# Side-chain swaps at the interface of a minibinder and a phage protein

The target is a phage protein with the sequence: MNEKFWLVLQYPLKSVKGNQRDEWLKNKVMEYLNISLSDAELGYVDGFDMGKCVSDPYKYVLNIFCVITDEQRSIALIKRVLREHRLDYTRIKIATMPFEDGETYTLKYTYKKGVTDFSL

The starting design is a 64-residue minibinder: MSIVDFIYENYEKGLIEEPEYWLEVAEQFKNMTPEEREAFVEEEFPDDPDAQDFVRKLIKLVDQ

The predicted pose of the binder on its target:
């Protein structure tokens, strides 16, 4: 049995609830990732939230939560799905933590070079 | 230039993302008053002059 992880795909927002475009993007990303993760037997989309970033109350984020196995394959699949559907992949961070006993998300991918931090 | 050509040309140049969103916006604009369109620009893209400029160009194409 493969170890399970929480995975967060994170987008920046300009407001606590985002705008219509952010809502559209959230819905499309959740739909396509849920289908693709399920088809690959890697996992599923669990939900989302929008709001203030935990480490910086002046930043707002959209967090899309997935439950996955095989971190590397799941991250590669997510990036491919976004690119194939012309969804924004230039502003993303991806972080994971163990599903059972995880305490802190670890940053696994970011489009921008030199970024090392992650917070919900 | 058609609306479709304008949107995908800007996508291909890297100036916008999510071209399918913008196609939906253009369709919405067909049923909006000028006042509603301007409210959309200001409410959706506050303090984002590049996005506002793009949307206003799109509006002009819808009116042709």
């Amino acid at each position: 049995m493969n170890e399970k992880f929480w995975l967060v795909l994170q987008y920046p927002l300009k407001s606590v609830k985002g705008n219509q475009r952010d809502e559209w993007l959230k819905n499309k990303v959740m739909e396509y990732l849920n289908i693709s993760l399920s088809d690959a037997e890697l996992g599923y989309v669990d939900g989302f939230d929008m709001g203030k970033c935990v480490s910086d109350p002046y930043k707002y984020v959209l967090n899309i939560f997935c439950v996955i196995t095989d971190e590397q394959r799941s991250i590669a699949l997510i990036k491919r799905v976004l690119r194939e559907h012309r969804l924004d992949y230039t502003r993303i961070k991806i972080a994971t933590m163990p599903f059972e006993d995880g305490e802190t998300y670890t940053l696994k991918y970011t489009y921008k070079k030199g970024v090392t931090d992650f917070s919900l | 230039m058609s609306i479709v050509d304008f949107i995908y040309e800007n996508y291909e140049k890297g100036l916008i993302e999510e071209p399918e969103y913008w196609l939906e916006v253009a369709e919405q604009f067909k049923n909006m008053t000028p006042e509603e369109r301007e409210a959309f620009v200001e409410e959706e893209f506050p303090d984002d002059p590049d996005a506002q400029d793009f949307v206003r160009k799109l509006i002009k194409l819808v009116d042709q």

The site on the target comprises the helical residues Q20, R21, W24, L25 and H85, together with the loop residues K14, N19 and R86 to T90. In the starting design, the binder's E18 lies among target R21, W24, L25, L87 and D88. Binder helix 2 runs past target Q20, R21, W24 and R86, while binder E44 meets target N19 and Q20, and binder D48 pairs with target K14.

All structures and binding changes come from computation, not measurement. Each trial applies one or two swaps to the best design so far, called the reference.

## The binder's loops and helix 2

In trial 1, the E18M variant is predicted to bind more strongly than the starting design. The loop glutamate forms a salt bridge with target R21, but also sits against hydrophobic W24, L25 and L87, close to the like charge of D88. Methionine gives up the salt bridge and packs against target R21, W24, L25 and L87, which suggests that this patch prefers an uncharged, nonpolar occupant. Binder Q28 also gains a hydrogen bond to target Q20. E18M is carried forward.

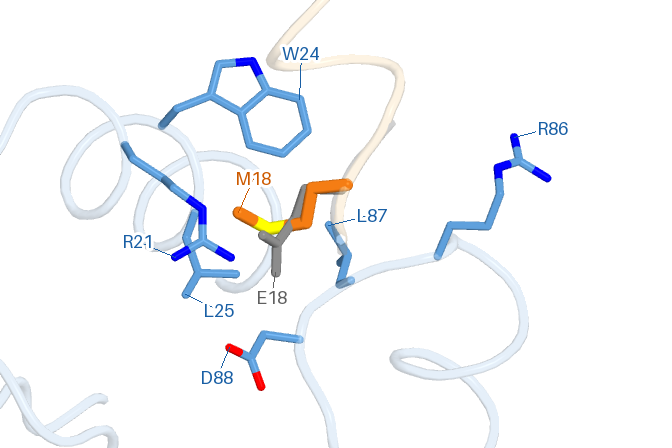
E18M among target R21, W24, L25, L87 and D88, with the old side chain gray, the new one orange and target residues blue. Dashes in these pictures mark polar contacts in a single prediction; the text goes by what most predictions agree on, which may be fewer bonds.

For D48Y, in trial 2, the computed effect on binding is strongly unfavorable. This loop position trades its salt bridge with target K14 for a hydrogen bond, and binder E44 loses its backbone hydrogen bond to target N19. The bulky ring may disturb its surroundings, so the missing charge need not be the cause.

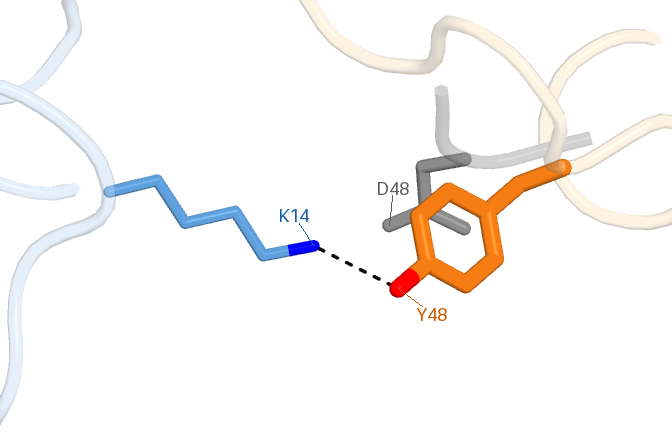
D48Y beside target K14.

Trial 3 makes the swaps M18L/Y21V, and the modelled hold on the target becomes much looser. In the reference, binder Y21 on helix 2 hydrogen-bonds to target Q20 and lies against Q20, R21 and W24, adjoining the patch covered by M18. The variant cannot be placed reliably, so its contacts are unknown, and neither swap can be singled out.

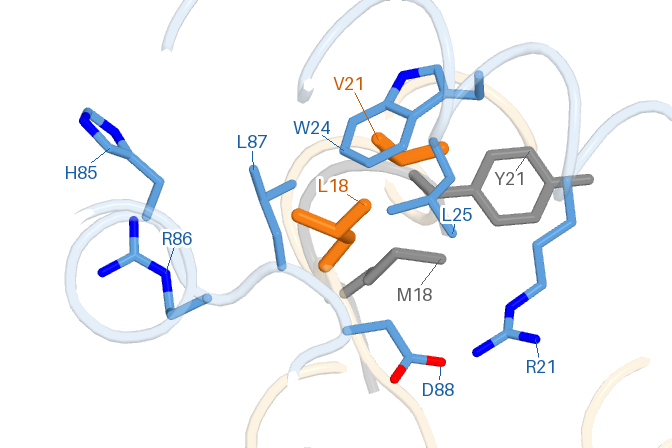
M18L/Y21V laid onto the reference pose, with target R21, W24, L25 and H85 to D88.

When Y21L is introduced alone in trial 4, predicted binding declines sharply. Again no dependable binding arrangement emerges. Leucine is hydrophobic but has neither a flat ring nor a hydroxyl, so nonpolar character alone appears insufficient against target Q20, R21 and W24.

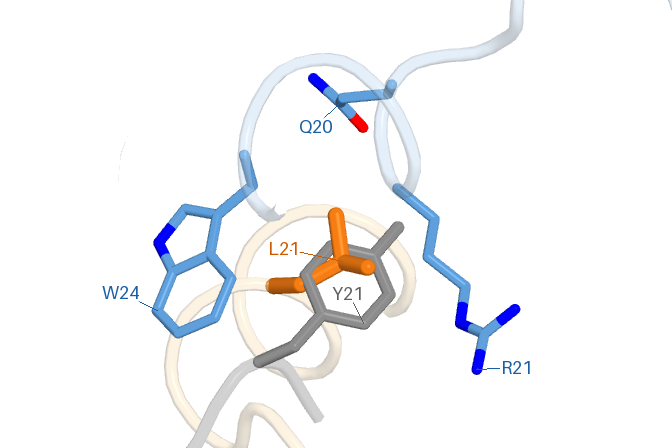
Y21L with target Q20, R21 and W24.

## The helices around target Q20, R21 and R86

The N10L/W22Y variant of trial 5 seems, in the model, to bind less strongly than the reference. Binder position 10, on helix 1, has no persistent target contact with either side chain, and position 22, on helix 2, only grazes target R21 before and after. The contacts do not explain the decline.

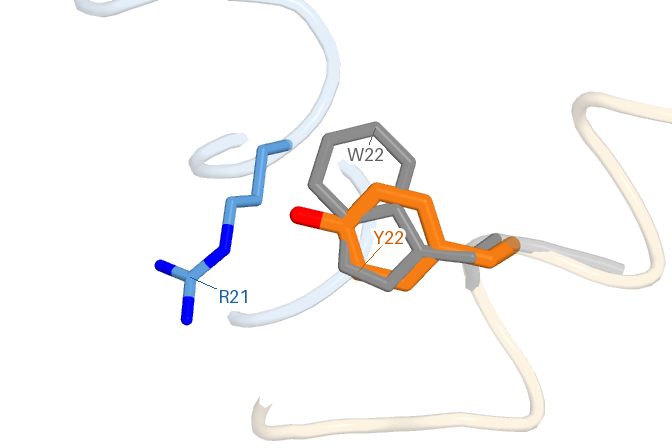
W22Y near target R21.

The predicted effect of E44H, in trial 6, is unfavorable. On helix 3, histidine retains the packing against target N19 and Q20 and the hydrogen bond to the Q20 backbone, but the backbone hydrogen bond to N19 disappears. That bond, or the glutamate's charge, may help to seat this helix.

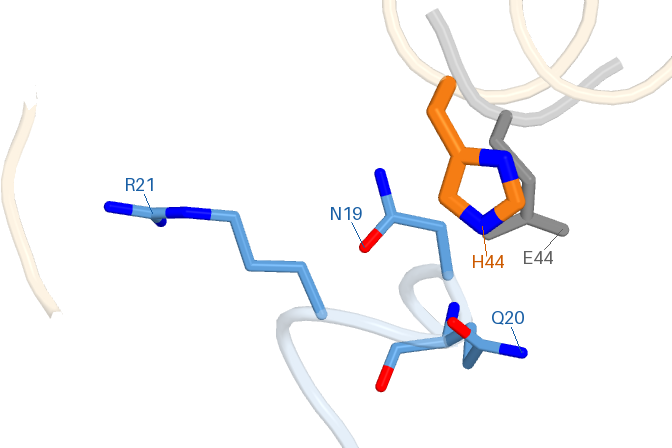
E44H with target N19, Q20 and R21.

With Q28R, in trial 7, the computed hold is looser. Arginine still hydrogen-bonds to target Q20 from helix 2, yet binder Y21 loses both its hydrogen bond and its packing with that residue. The longer, charged side chain apparently keeps its own contact at a neighbor's expense.

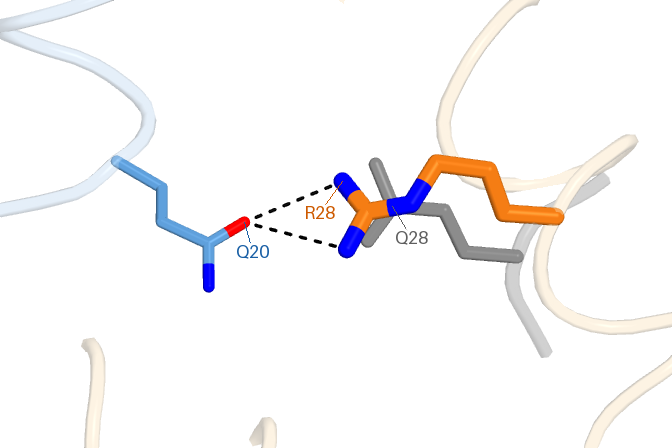
Q28R beside target Q20.

When trial 8 introduces Y21E/F45H, modelled binding falls steeply, and the binder's placement becomes uncertain. Binder F45, in a loop, only brushes target N19 and R21 in the reference, whereas Y21 is closely engaged. Replacing the tyrosine ring with a carboxylate is a plausible cause, although the pair does not isolate it.

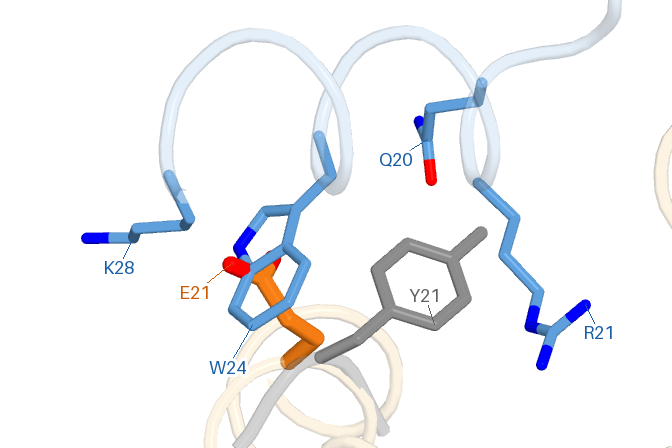
Y21E laid onto the reference pose, with target Q20, R21, W24 and K28.

In trial 9, the Y11D/M18R variant is expected to bind far less strongly than the reference. The swaps remove a helix 1 ring that rests on target R86 and put a positive charge where methionine meets target R21, W24, L25 and L87. Either could be costly, but there is no trustworthy pose in which to examine them.

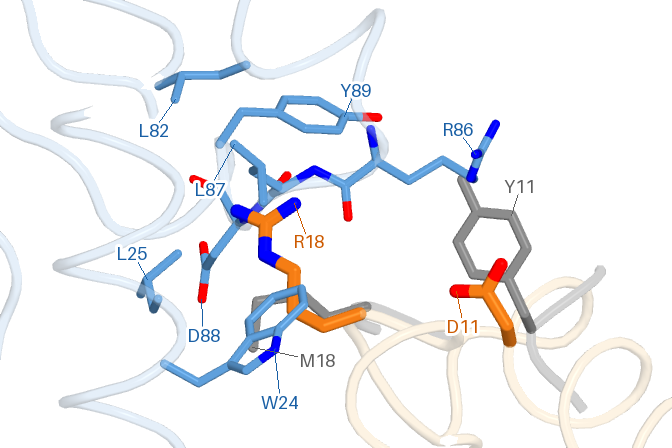
Y11D/M18R laid onto the reference pose, with target W24, L25 and R86 to Y89.

For F40Y, in trial 10, the predicted effect is essentially null. Either ring on helix 3 makes only glancing contact with target Q20, so the added hydroxyl seems to offer little. Binder Y21 loses its hydrogen bond to Q20, suggesting that this bond alone is not decisive. The reference keeps F40.

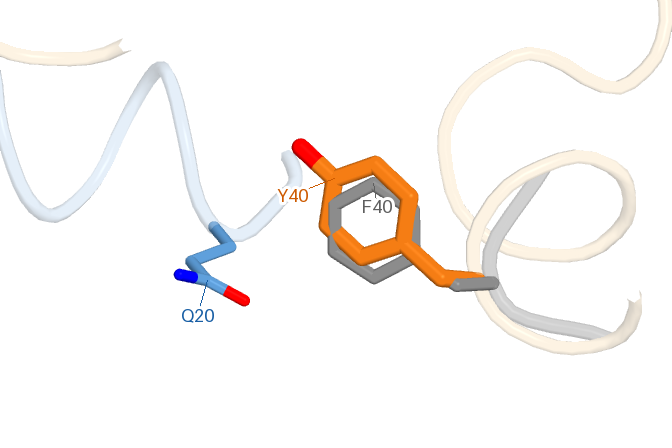
F40Y near target Q20.

Trial 11 makes the swap V25Q, and the modelled hold loosens greatly. This helix 2 position scarcely reaches target Q20 in either form, but the surrounding contacts shift. Binder M18 leaves target L87, and Y21 loses its packing and hydrogen bond with target Q20, although F45 gains packing on target R21. The compact valine may therefore support the residues that make the interface.

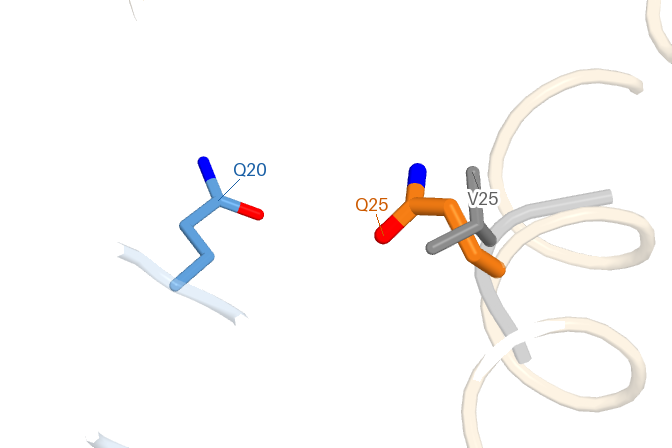
V25Q near target Q20.

When M18I/Y21E enters the reference in trial 12, predicted binding drops markedly, and no reliable pose is found. Both original side chains lie against target R21 and W24. Isoleucine's branching might fit poorly there, but the loss of Y21 could suffice, since every variant lacking it fares badly.

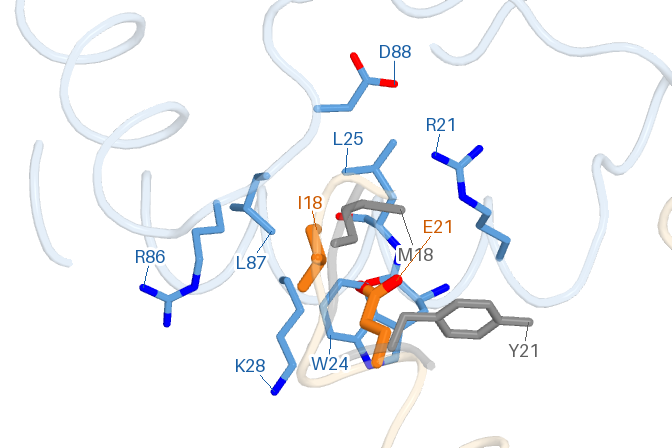
M18I/Y21E laid onto the reference pose, with target R21, W24, L25 and R86 to D88.

The Q28L variant of trial 13 is computed to bind much less strongly. Leucine cannot form glutamine's hydrogen bond and hardly meets target Q20, while binder Y21 again loses its contacts with that residue. Arginine preserves the bond from position 28 and costs less, which suggests that both the polar contact and the seating of Y21 matter.

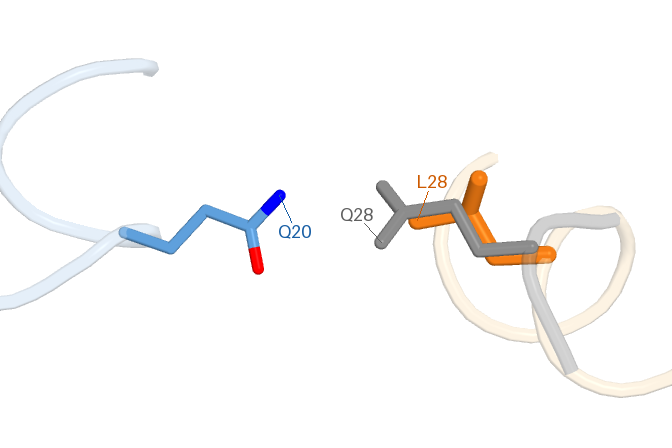
Q28L beside target Q20.

## The rim around target D88, R86 and R21

The predicted effect of E17Q, in trial 14, is favorable. In the reference, this loop glutamate only skims target R21. Glutamine instead packs against target D88, as the adjacent binder M18 now does too. Removing a negative charge while keeping a similar shape probably lets the loop settle closer to the aspartate. E17Q joins E18M in the reference.

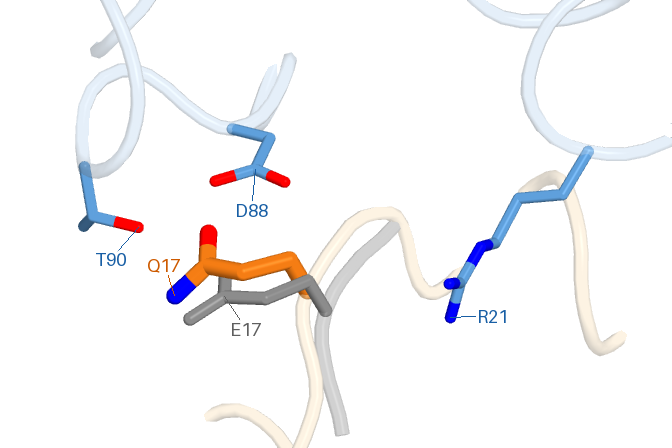
E17Q with target R21, D88 and T90.

With Y11Q/F45V, in trial 15, the computed hold is far looser. Binder Y11 rests on target R86 and, in the current reference, F45 rests on target R21. Glutamine keeps only a trace of the first contact, and valine loses the second. The salt bridges from binder E20 to target R86 and from binder D48 to target K14 also disappear. New hydrogen bonds from binder Q17 to target R21 and T90, and packing of E44 on target N19, evidently do not compensate. Aromatic rings may suit these arginines, though the two swaps cannot be separated.

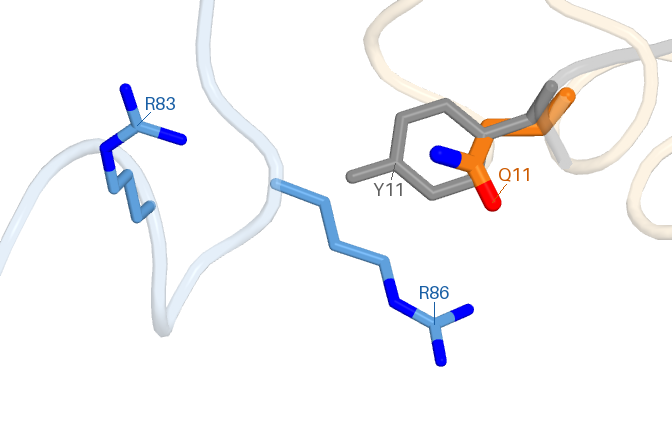
Y11Q with target R83 and R86.

When W22Y/A51L is introduced in trial 16, predicted binding improves. Tyrosine hydrogen-bonds to target R21, which tryptophan only grazes, and leucine on helix 4 just reaches R21, where alanine has no lasting target contact. Binder F40 gains packing on target Q20, while the salt bridge from D48 to target K14 is lost. W22Y makes no such hydrogen bond when paired with N10L, so L51 may help to position it, but neither swap is tested alone. Both are carried forward.

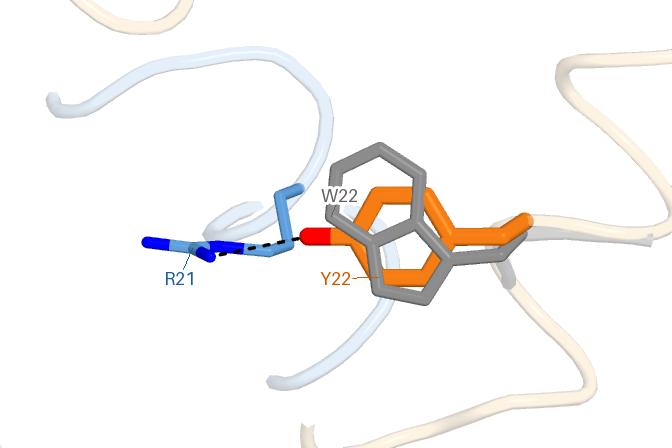
W22Y beside target R21.

## The interface as a whole

The best design, E17Q/E18M/W22Y/A51L, has a confidently modelled interface and is predicted to bind far better than the start. Its sequence is: MSIVDFIYENYEKGLIQMPEYYLEVAEQFKNMTPEEREAFVEEEFPDDPDLQDFVRKLIKLVDQ

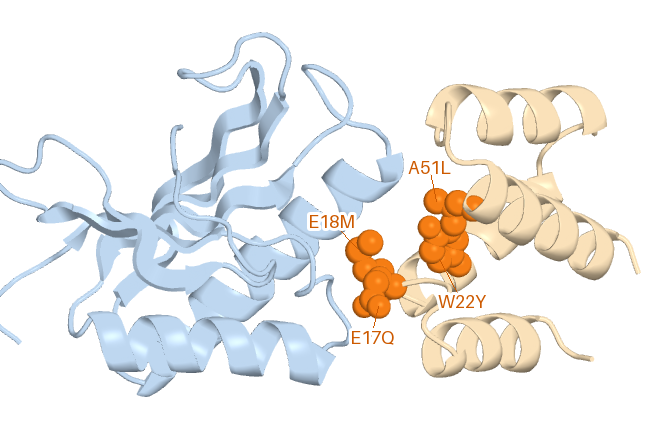
The final complex, with the target pale blue, the binder pale orange and the side chains that differ from the start as orange spheres.

The predictions favor an interface built around binder positions 18 and 21, with a flexible, nonpolar methionine against target W24, L25 and L87, and a tyrosine across target Q20, R21 and W24. Near target D88 they prefer neutral glutamine to glutamate at binder position 17. Target Q20 is best served by hydrogen bonds from binder Q28 and E44, with a compact V25 nearby. Target R86 is met by the binder's aromatic Y11, P19 and acidic E20, and target R21 by F45 and the pairing of Y22 with L51.

The predictions disfavor replacing binder Y21, placing a charge at position 18, putting tyrosine at position 48, or removing the rings at 11 and 45 together. They also argue against nearby swaps that pull Y21 off target Q20, even when the swapped residue keeps its own contact.